# Fitting a Minibinder to a Streptomyces Cysteine Dioxygenase

How does a small helical protein grip a surface made mostly of loops? On this Streptomyces cysteine dioxygenase, the site mixed nonpolar side chains with charges and exposed backbone, so a binder had to cover greasy patches without stranding polar groups. Every structure and effect I describe was computed rather than measured.

The target: MNSDNDLQIAGDLLEVPHLLQPPREHPATVAEFAGLARAIAADRAQWAGLVRYDATTRWYHRLRTGPGYEVWLLSWLPGQGSGRHDHGRSSGVLTVLAGTLTEHTRRGGHALAPGAQRVFAPGYVHEVVNDTLEPAVSLHIYHPGLTEMPMLSPSRLRAAGAAPAAPYCEASTATA

The starting binder, 65 residues in three helices: MITYEEFEEFFRKNFKPFYKAYEKVRKRRGKDKLRDWDSEDWEEYRKYVKKFIRENFPDFDFFFR

Structure prediction before any mutation:
Amino acid sequence: MNSDNDLQIAGDLLEVPHLLQPPREHPATVAEFAGLARAIAADRAQWAGLVRYDATTRWYHRLRTGPGYEVWLLSWLPGQGSGRHDHGRSSGVLTVLAGTLTEHTRRGGHALAPGAQRVFAPGYVHEVVNDTLEPAVSLHIYHPGLTEMPMLSPSRLRAAGAAPAAPYCEASTATA
Amino acid sequence: MITYEEFEEFFRKNFKPFYKAYEKVRKRRGKDKLRDWDSEDWEEYRKYVKKFIRENFPDFDFFFR
Repeated sequence: MNSDNDLQIAGDLLEVPHLLQPPREHPATVAEFAGLARAIAADRAQWAGLVRYDATTRWYHRLRTGPGYEVWLLSWLPGQGSGRHDHGRSSGVLTVLAGTLTEHTRRGGHALAPGAQRVFAPGYVHEVVNDTLEPAVSLHIYHPGLTEMPMLSPSRLRAAGAAPAAPYCEASTATA
Repeated sequence: MITYEEFEEFFRKNFKPFYKAYEKVRKRRGKDKLRDWDSEDWEEYRKYVKKFIRENFPDFDFFFR
């Protein structure tokens, strides 16, 4: 179970640019996006049949586009990782659906088992990797959405072991 | 068509081939801990696993590219 510490990033959300966008009829808070992610995770019919894997780079699929946000489904074969990155202007919610991922931050590494959820403010730097011998699947919500995420532009992904960075998600790290 | 759960269970039940791939890469590279593996180490591991699945369990191949 995620603790209140995971929600403390939500306290900083009032100062992030995506929360300063004009009011919307749809929910737009990090807490609401975290809830949406948990609801999708719990309803396996929405994602389980879609999962695929790519041996070269992480596999990804945009599951949903909503007002001011995007929902992405990612899979991670052993050794696949995001590289060190931030999310540009976007807040992020990561929920592990299957397998185990490790998040590396300045404070060290954290194993994320199925059901684990992480919330990231814009500019938060981390790296996520599958350092196990089994595949993993995760769900990501970005607010605002990543309109041209380079890790979501697969024709541009050529770096061995690292996806080219989206300007918002894996900016300069994919080429390092 | 198989589900993700069936595919995940396949990996768990077929631990020996995956462990053999790990052992081969570990010994060839001299790296006992997975956290020390670089992208080339992991790519070699994945190539072996992908070949094993394609040759022995073609029903699961549609998950890989």

In the starting model, binder Y4 and F7 lay against target Y53, and binder E5 paired with target R44. Binder W42, Y45 and R46 gathered around target P78, while binder F63 made a backbone hydrogen bond to target Y53. A script chose the substitutions, always applying them to the best design so far, the current lead.

## 1. Positions 39 and 61

We began with S39->D and D61->L on the binder: predicted binding went down against the starting design. Neither original residue, in helices 2 and 3 respectively, had held steadily to the target, and the candidate could not be placed with confidence. The contacts offered no explanation.

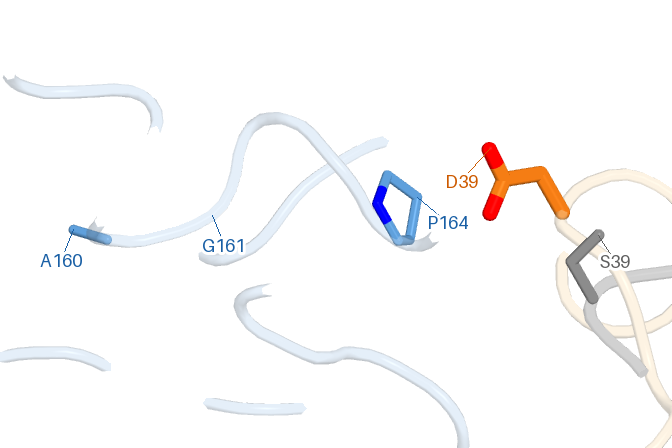
S39->D is shown with target A160, G161 and P164, with the old side chain gray, the new one orange and target residues blue. Throughout, dashed lines are the polar contacts of just the one model drawn; the text follows the consensus of the predictions, so the two can differ.

## 2. Positions 7 and 45

With F7->Y and Y45->A, the complex was predicted to be looser than with the current lead. Binder F7 had rested on target Y53, while binder Y45 had covered target P78 and L133 and hydrogen-bonded to the L133 backbone. No reliable arrangement emerged. Losing a ring at 45 may have removed support, though the added hydroxyl at 7 could also have mattered.

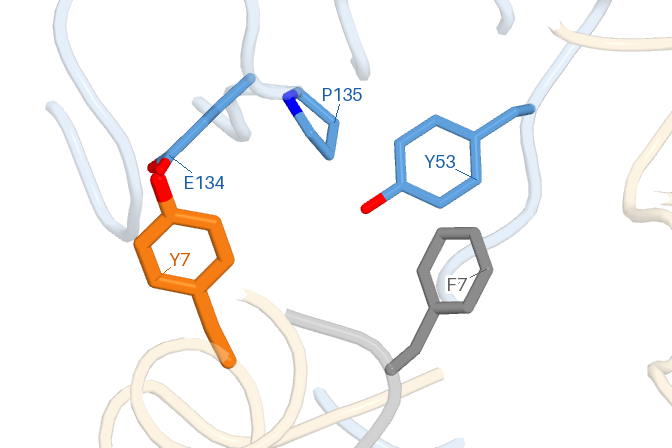
F7->Y is shown with target Y53, E134 and P135, the candidate laid onto the earlier design's pose.

## 3. Positions 22, 46 and 63

For the candidate with Y22->T, R46->K and F63->Y, predicted affinity declined. The original residues had respectively touched target L133 and hydrogen-bonded to the backbones of target P78 and Y53. Lysine keeps arginine's charge but lacks its broad hydrogen-bonding head, a possible cost. With the new placement uncertain, I could not separate the three effects.

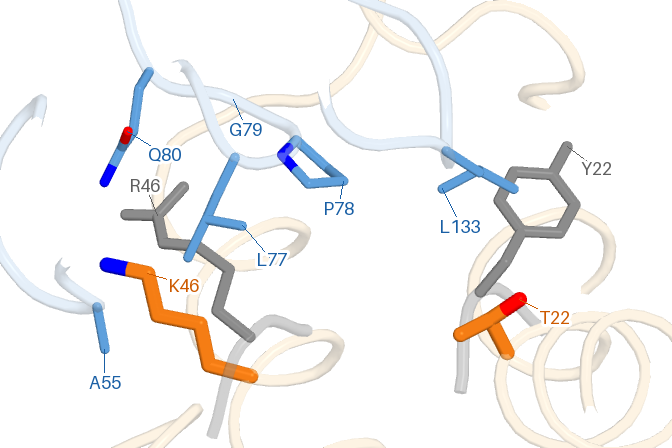
R46->K and Y22->T are shown with target A55, L77, P78, G79, Q80 and L133.

## 4. Positions 45 and 46

Next came Y45->A with R46->Q: computed binding fell. Both helix 2 residues had engaged target P78, and the candidate found no dependable position. Together, the substitutions removed a ring and a positive charge, plausibly weakening the hold on that loop.

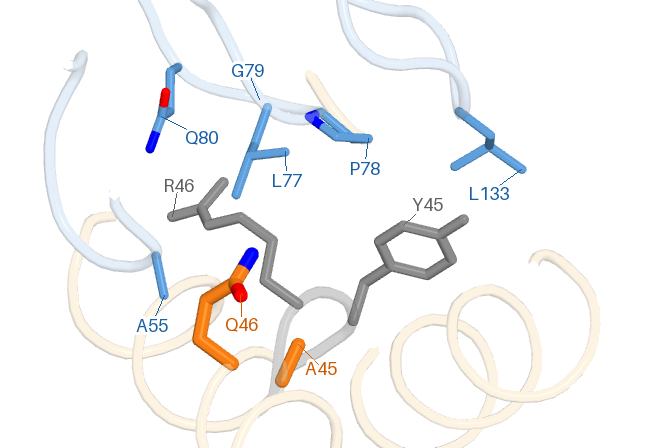
R46->Q and Y45->A are shown with target A55, L77, P78, G79, Q80 and L133.

## 5. Positions 5, 12 and 64

The binder bearing E5->K, R12->I and F64->W was expected to form a looser complex. Binder E5 had made a salt bridge with target R44, binder R12 had grazed target E134, and binder F64 had touched target L77. The new geometry was unresolved, but lysine facing arginine would turn attraction into repulsion, making it one suspect.

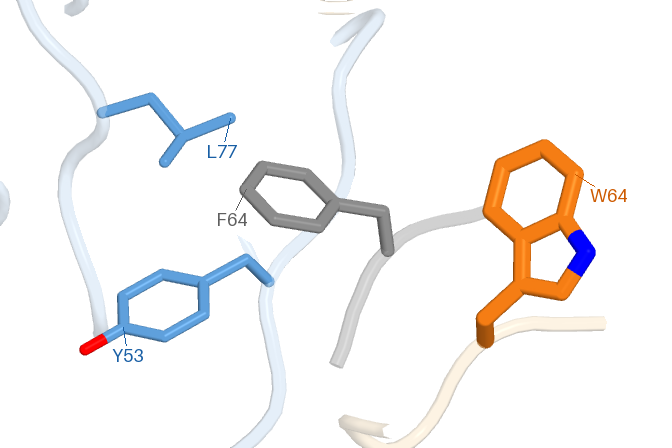
F64->W is shown with target Y53 and L77, the candidate laid onto the earlier design's pose.

## 6. Positions 43 and 59

With E43->L and D59->E, predicted affinity improved greatly. Neither position had made steady contact before. Now binder L43 just brushed target A55, and binder E59 still held nothing.

The whole binder had shifted, however. Its Y4 and the backbone of its R65 gained hydrogen bonds to target Y53, and its E8 paired with target R44, while contacts with target A98 and V137 disappeared. Removing a charge near target A55 may have allowed this reseating, though neither substitution was tested alone. This became the current lead.

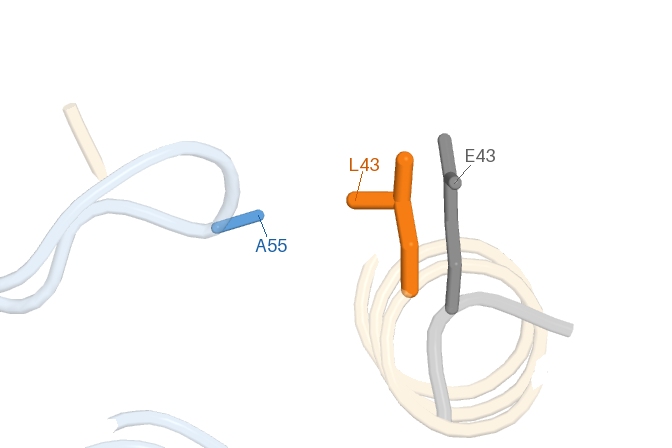
E43->L is shown with target A55.

## 7. Positions 15 and 42

Then came F15->Q and W42->R: predicted binding dropped sharply. Binder F15 had leaned on target L133, and binder W42 had spanned target P78, G79 and D131 through L133. The candidate had no trustworthy placement. Trading two aromatic rings for polar groups probably stripped away nonpolar cover for these loops.

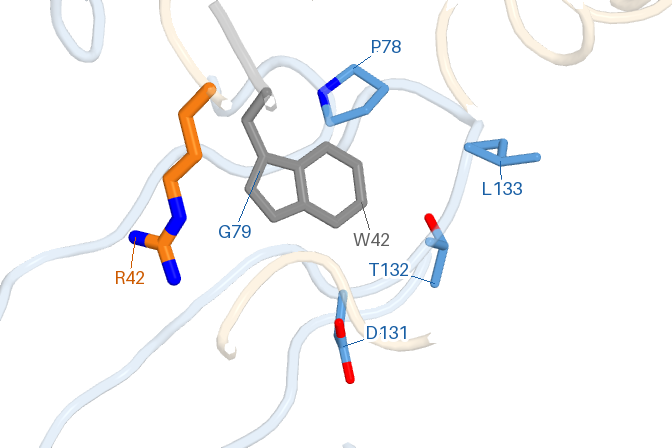
W42->R is shown with target P78, G79, D131, T132 and L133.

## 8. Positions 4 and 34

Y4->L and L34->K gave a complex predicted to be tighter than the current lead's. At binder position 4, leucine kept target A48, V51 and Y53, giving up tyrosine's hydrogen bond and its contact with target W47. In the binder's loop, position 34 exchanged contact with target L133 for a hydrogen bond to the target D131 backbone.

Elsewhere, binder R46 reached target A55 and binder E8 lost its salt bridge. A smaller nonpolar residue may have fitted better at 4, but the pair shared the credit, and both were carried forward.

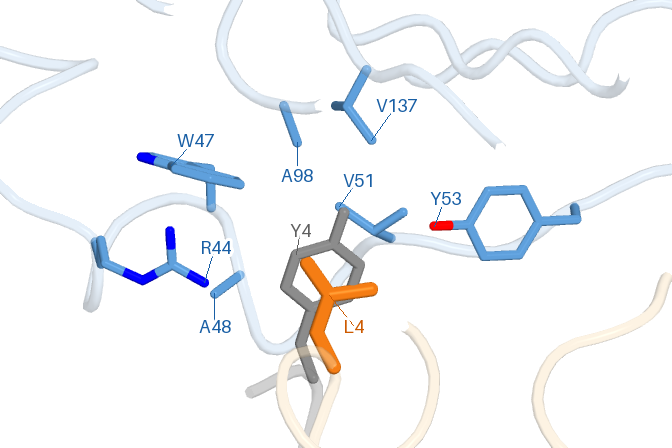
Y4->L is shown with target R44, W47, A48, V51, Y53, A98 and V137.

## 9. Positions 4, 43 and 64

For the L4->R, L43->I and F64->I candidate, computed affinity declined steeply. Binder L4 had sat against target A48, V51 and Y53, binder L43 against target T56, and binder F64 against target Y53. No convincing complex emerged. I would suspect arginine, charged on a nonpolar patch near target R44, although isoleucine's branching could also have disturbed helix 2.

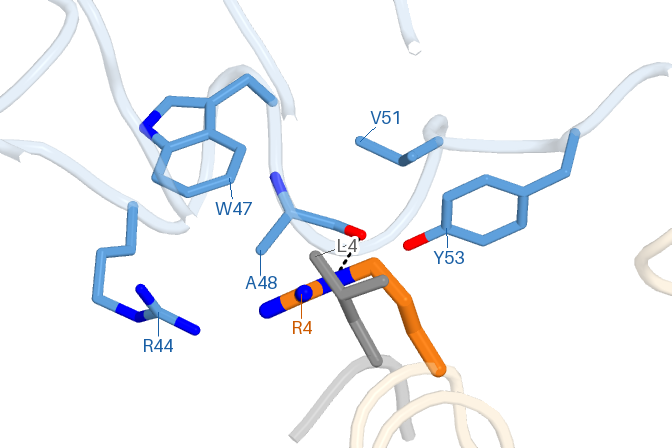
L4->R is shown with target R44, W47, A48, V51 and Y53.

## 10. Positions 8 and 64

Now take E8->N with F64->I: predicted binding stayed about level. Binder E8 had only skimmed target Y53 and A98, whereas asparagine hydrogen-bonded to Y53. Binder I64 kept target Y53 and added L77, but binder F15 and F63 each lost a packing contact. Gains and losses may have cancelled, and the current lead stayed.

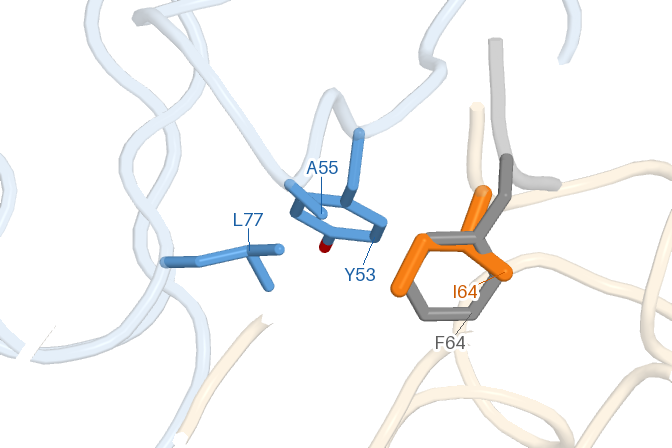
F64->I is shown with target Y53, A55 and L77.

## 11. Positions 4, 12 and 63

With L4->Y, R12->H and F63->Q, the modelled complex was far looser. The restored tyrosine touched only target A48, losing V51 and Y53, and histidine scarcely reached target E134, where arginine had rested. Binder Q63 kept the backbone bond to target Y53 but moved its packing to target R52. Thinner cover over Y53 may have been the cost, though tyrosine at 4 had covered it in earlier designs.

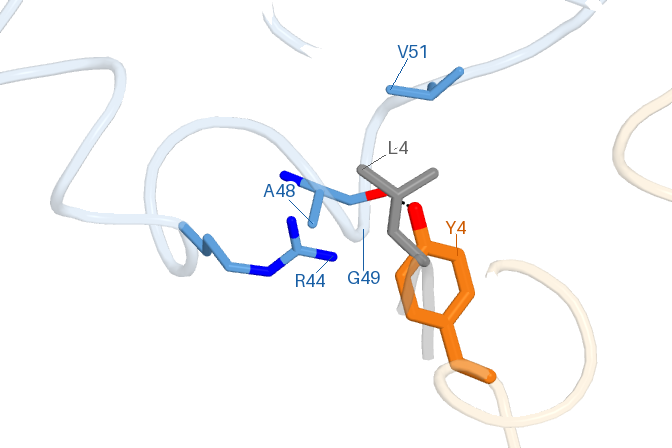
L4->Y is shown with target R44, A48, G49 and V51, the old binder laid onto the new pose.

## 12. Positions 63 and 65

For the candidate with F63->W and R65->Q, expected affinity declined. Both positions kept their backbone bonds to target Y53. Tryptophan added target V51, and glutamine hydrogen-bonded to target W59, against which arginine had packed. Across the site, binder F11 and F15 lost target E134 and L133, although binder Y22 and Y45 picked up L133. These exchanges did not clearly explain the decline.

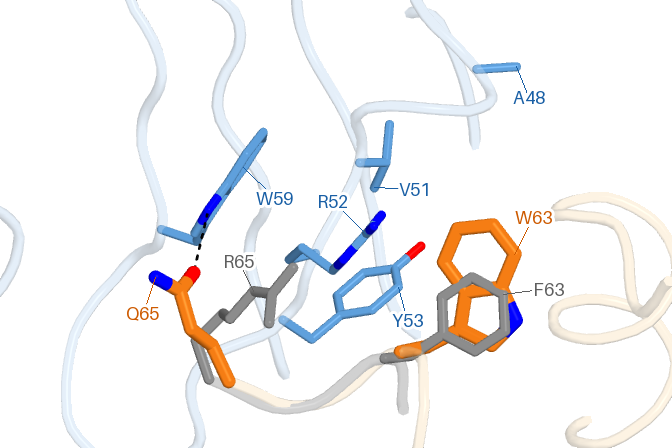
R65->Q and F63->W are shown with target A48, V51, R52, Y53 and W59.

## 13. Positions 45 and 64

Next were Y45->F and F64->I: computed binding was essentially flat. Binder F45 touched target P78 as tyrosine had, suggesting the hydroxyl was dispensable. Binder I64 again added target L77 to Y53, and binder R65 gained a backbone bond to target A55. The extra contacts brought no evident advantage, and neither substitution was kept.

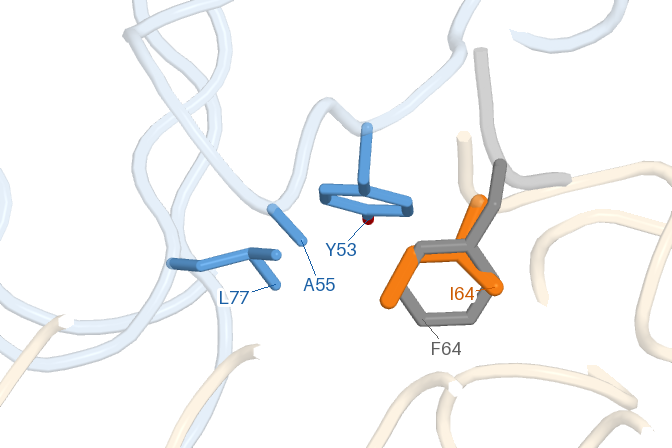
F64->I is shown with target Y53, A55 and L77.

## 14. Positions 8, 19 and 45

The binder bearing E8->N, Y19->R and Y45->F was predicted to form a tighter complex. Where glutamate had made only glancing contact, binder N8 hydrogen-bonded to target Y53 and lay against target P135. Binder positions 19 and 45 let go of target L133 and P78, respectively, and binder K34 lost its hydrogen bond.

A short, neutral amide plausibly suited the space beside Y53. Yet E8->N and Y45->F had each brought no gain alongside F64->I, so I could not single out a cause. All three entered the current lead.

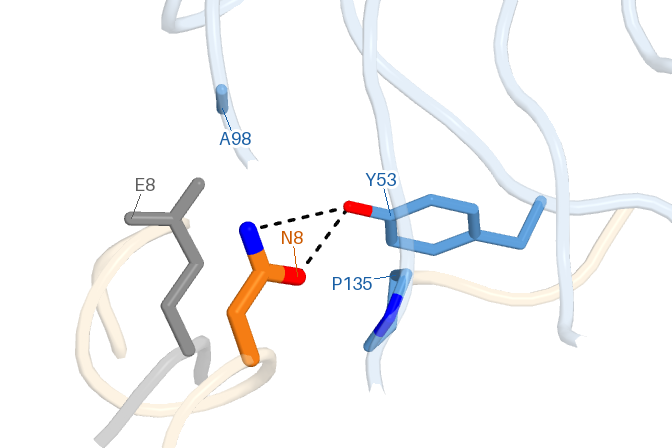
E8->N is shown with target Y53, A98 and P135.

## 15. Positions 18 and 64

With F18->I and F64->I, predicted affinity declined sharply. Binder F18 had made no steady target contact, and isoleucine only grazed target L133. Binder I64 touched target L77 instead of Y53. The binder shifted, separating its N8 from target P135 and its R65 from target W59. Since F64->I had been tolerated twice, F18 may have braced the binder's own fold, though the background had also changed.

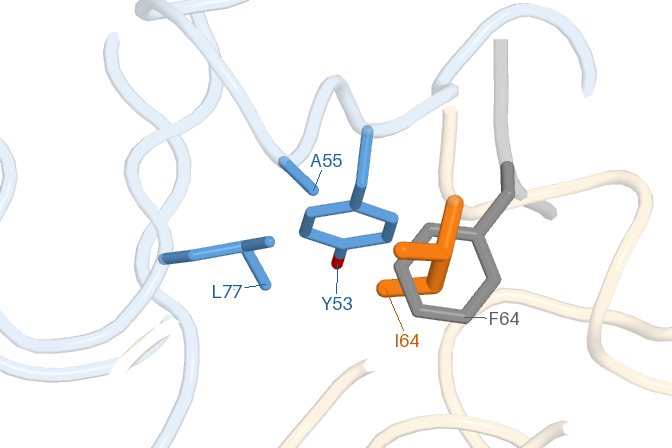
F64->I is shown with target Y53, A55 and L77.

## What this target wants

Candidate 14 was the best overall, with a confidently modelled interface and far stronger predicted binding than the start. It carried Y4->L, E8->N, Y19->R, L34->K, E43->L, Y45->F and D59->E.

Its sequence: MITLEEFNEFFRKNFKPFRKAYEKVRKRRGKDKKRDWDSEDWLEFRKYVKKFIRENFPEFDFFFR

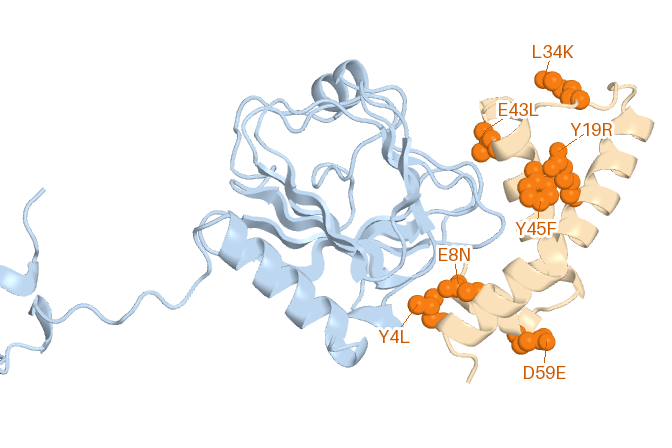
The whole final complex is shown with the target pale blue, the binder pale orange and side chains that differ from the start as orange spheres.

Substitutions always came in groups, so these preferences remain inferences. Around target V51 and Y53, the predictions favored nonpolar cover from binder L4, F7 and F64, a small hydrogen-bonding amide at binder 8, and backbone bonds from binder F63 and R65. An acid at binder 5 complemented target R44.

Over target L77, P78, G79, L133 and P135, they favored the aromatic rings of binder F11, F15 and W42. Binder R46 bridged the backbones of target A55 and P78, with nonpolar binder L43 beside target T56.

The predictions argued against positive charge at binder 4 or 5, polar replacements at 15 and 42, and replacing R46 or F63. They also favored keeping rings at binder 18 and 45, even though neither held the target steadily in the final model.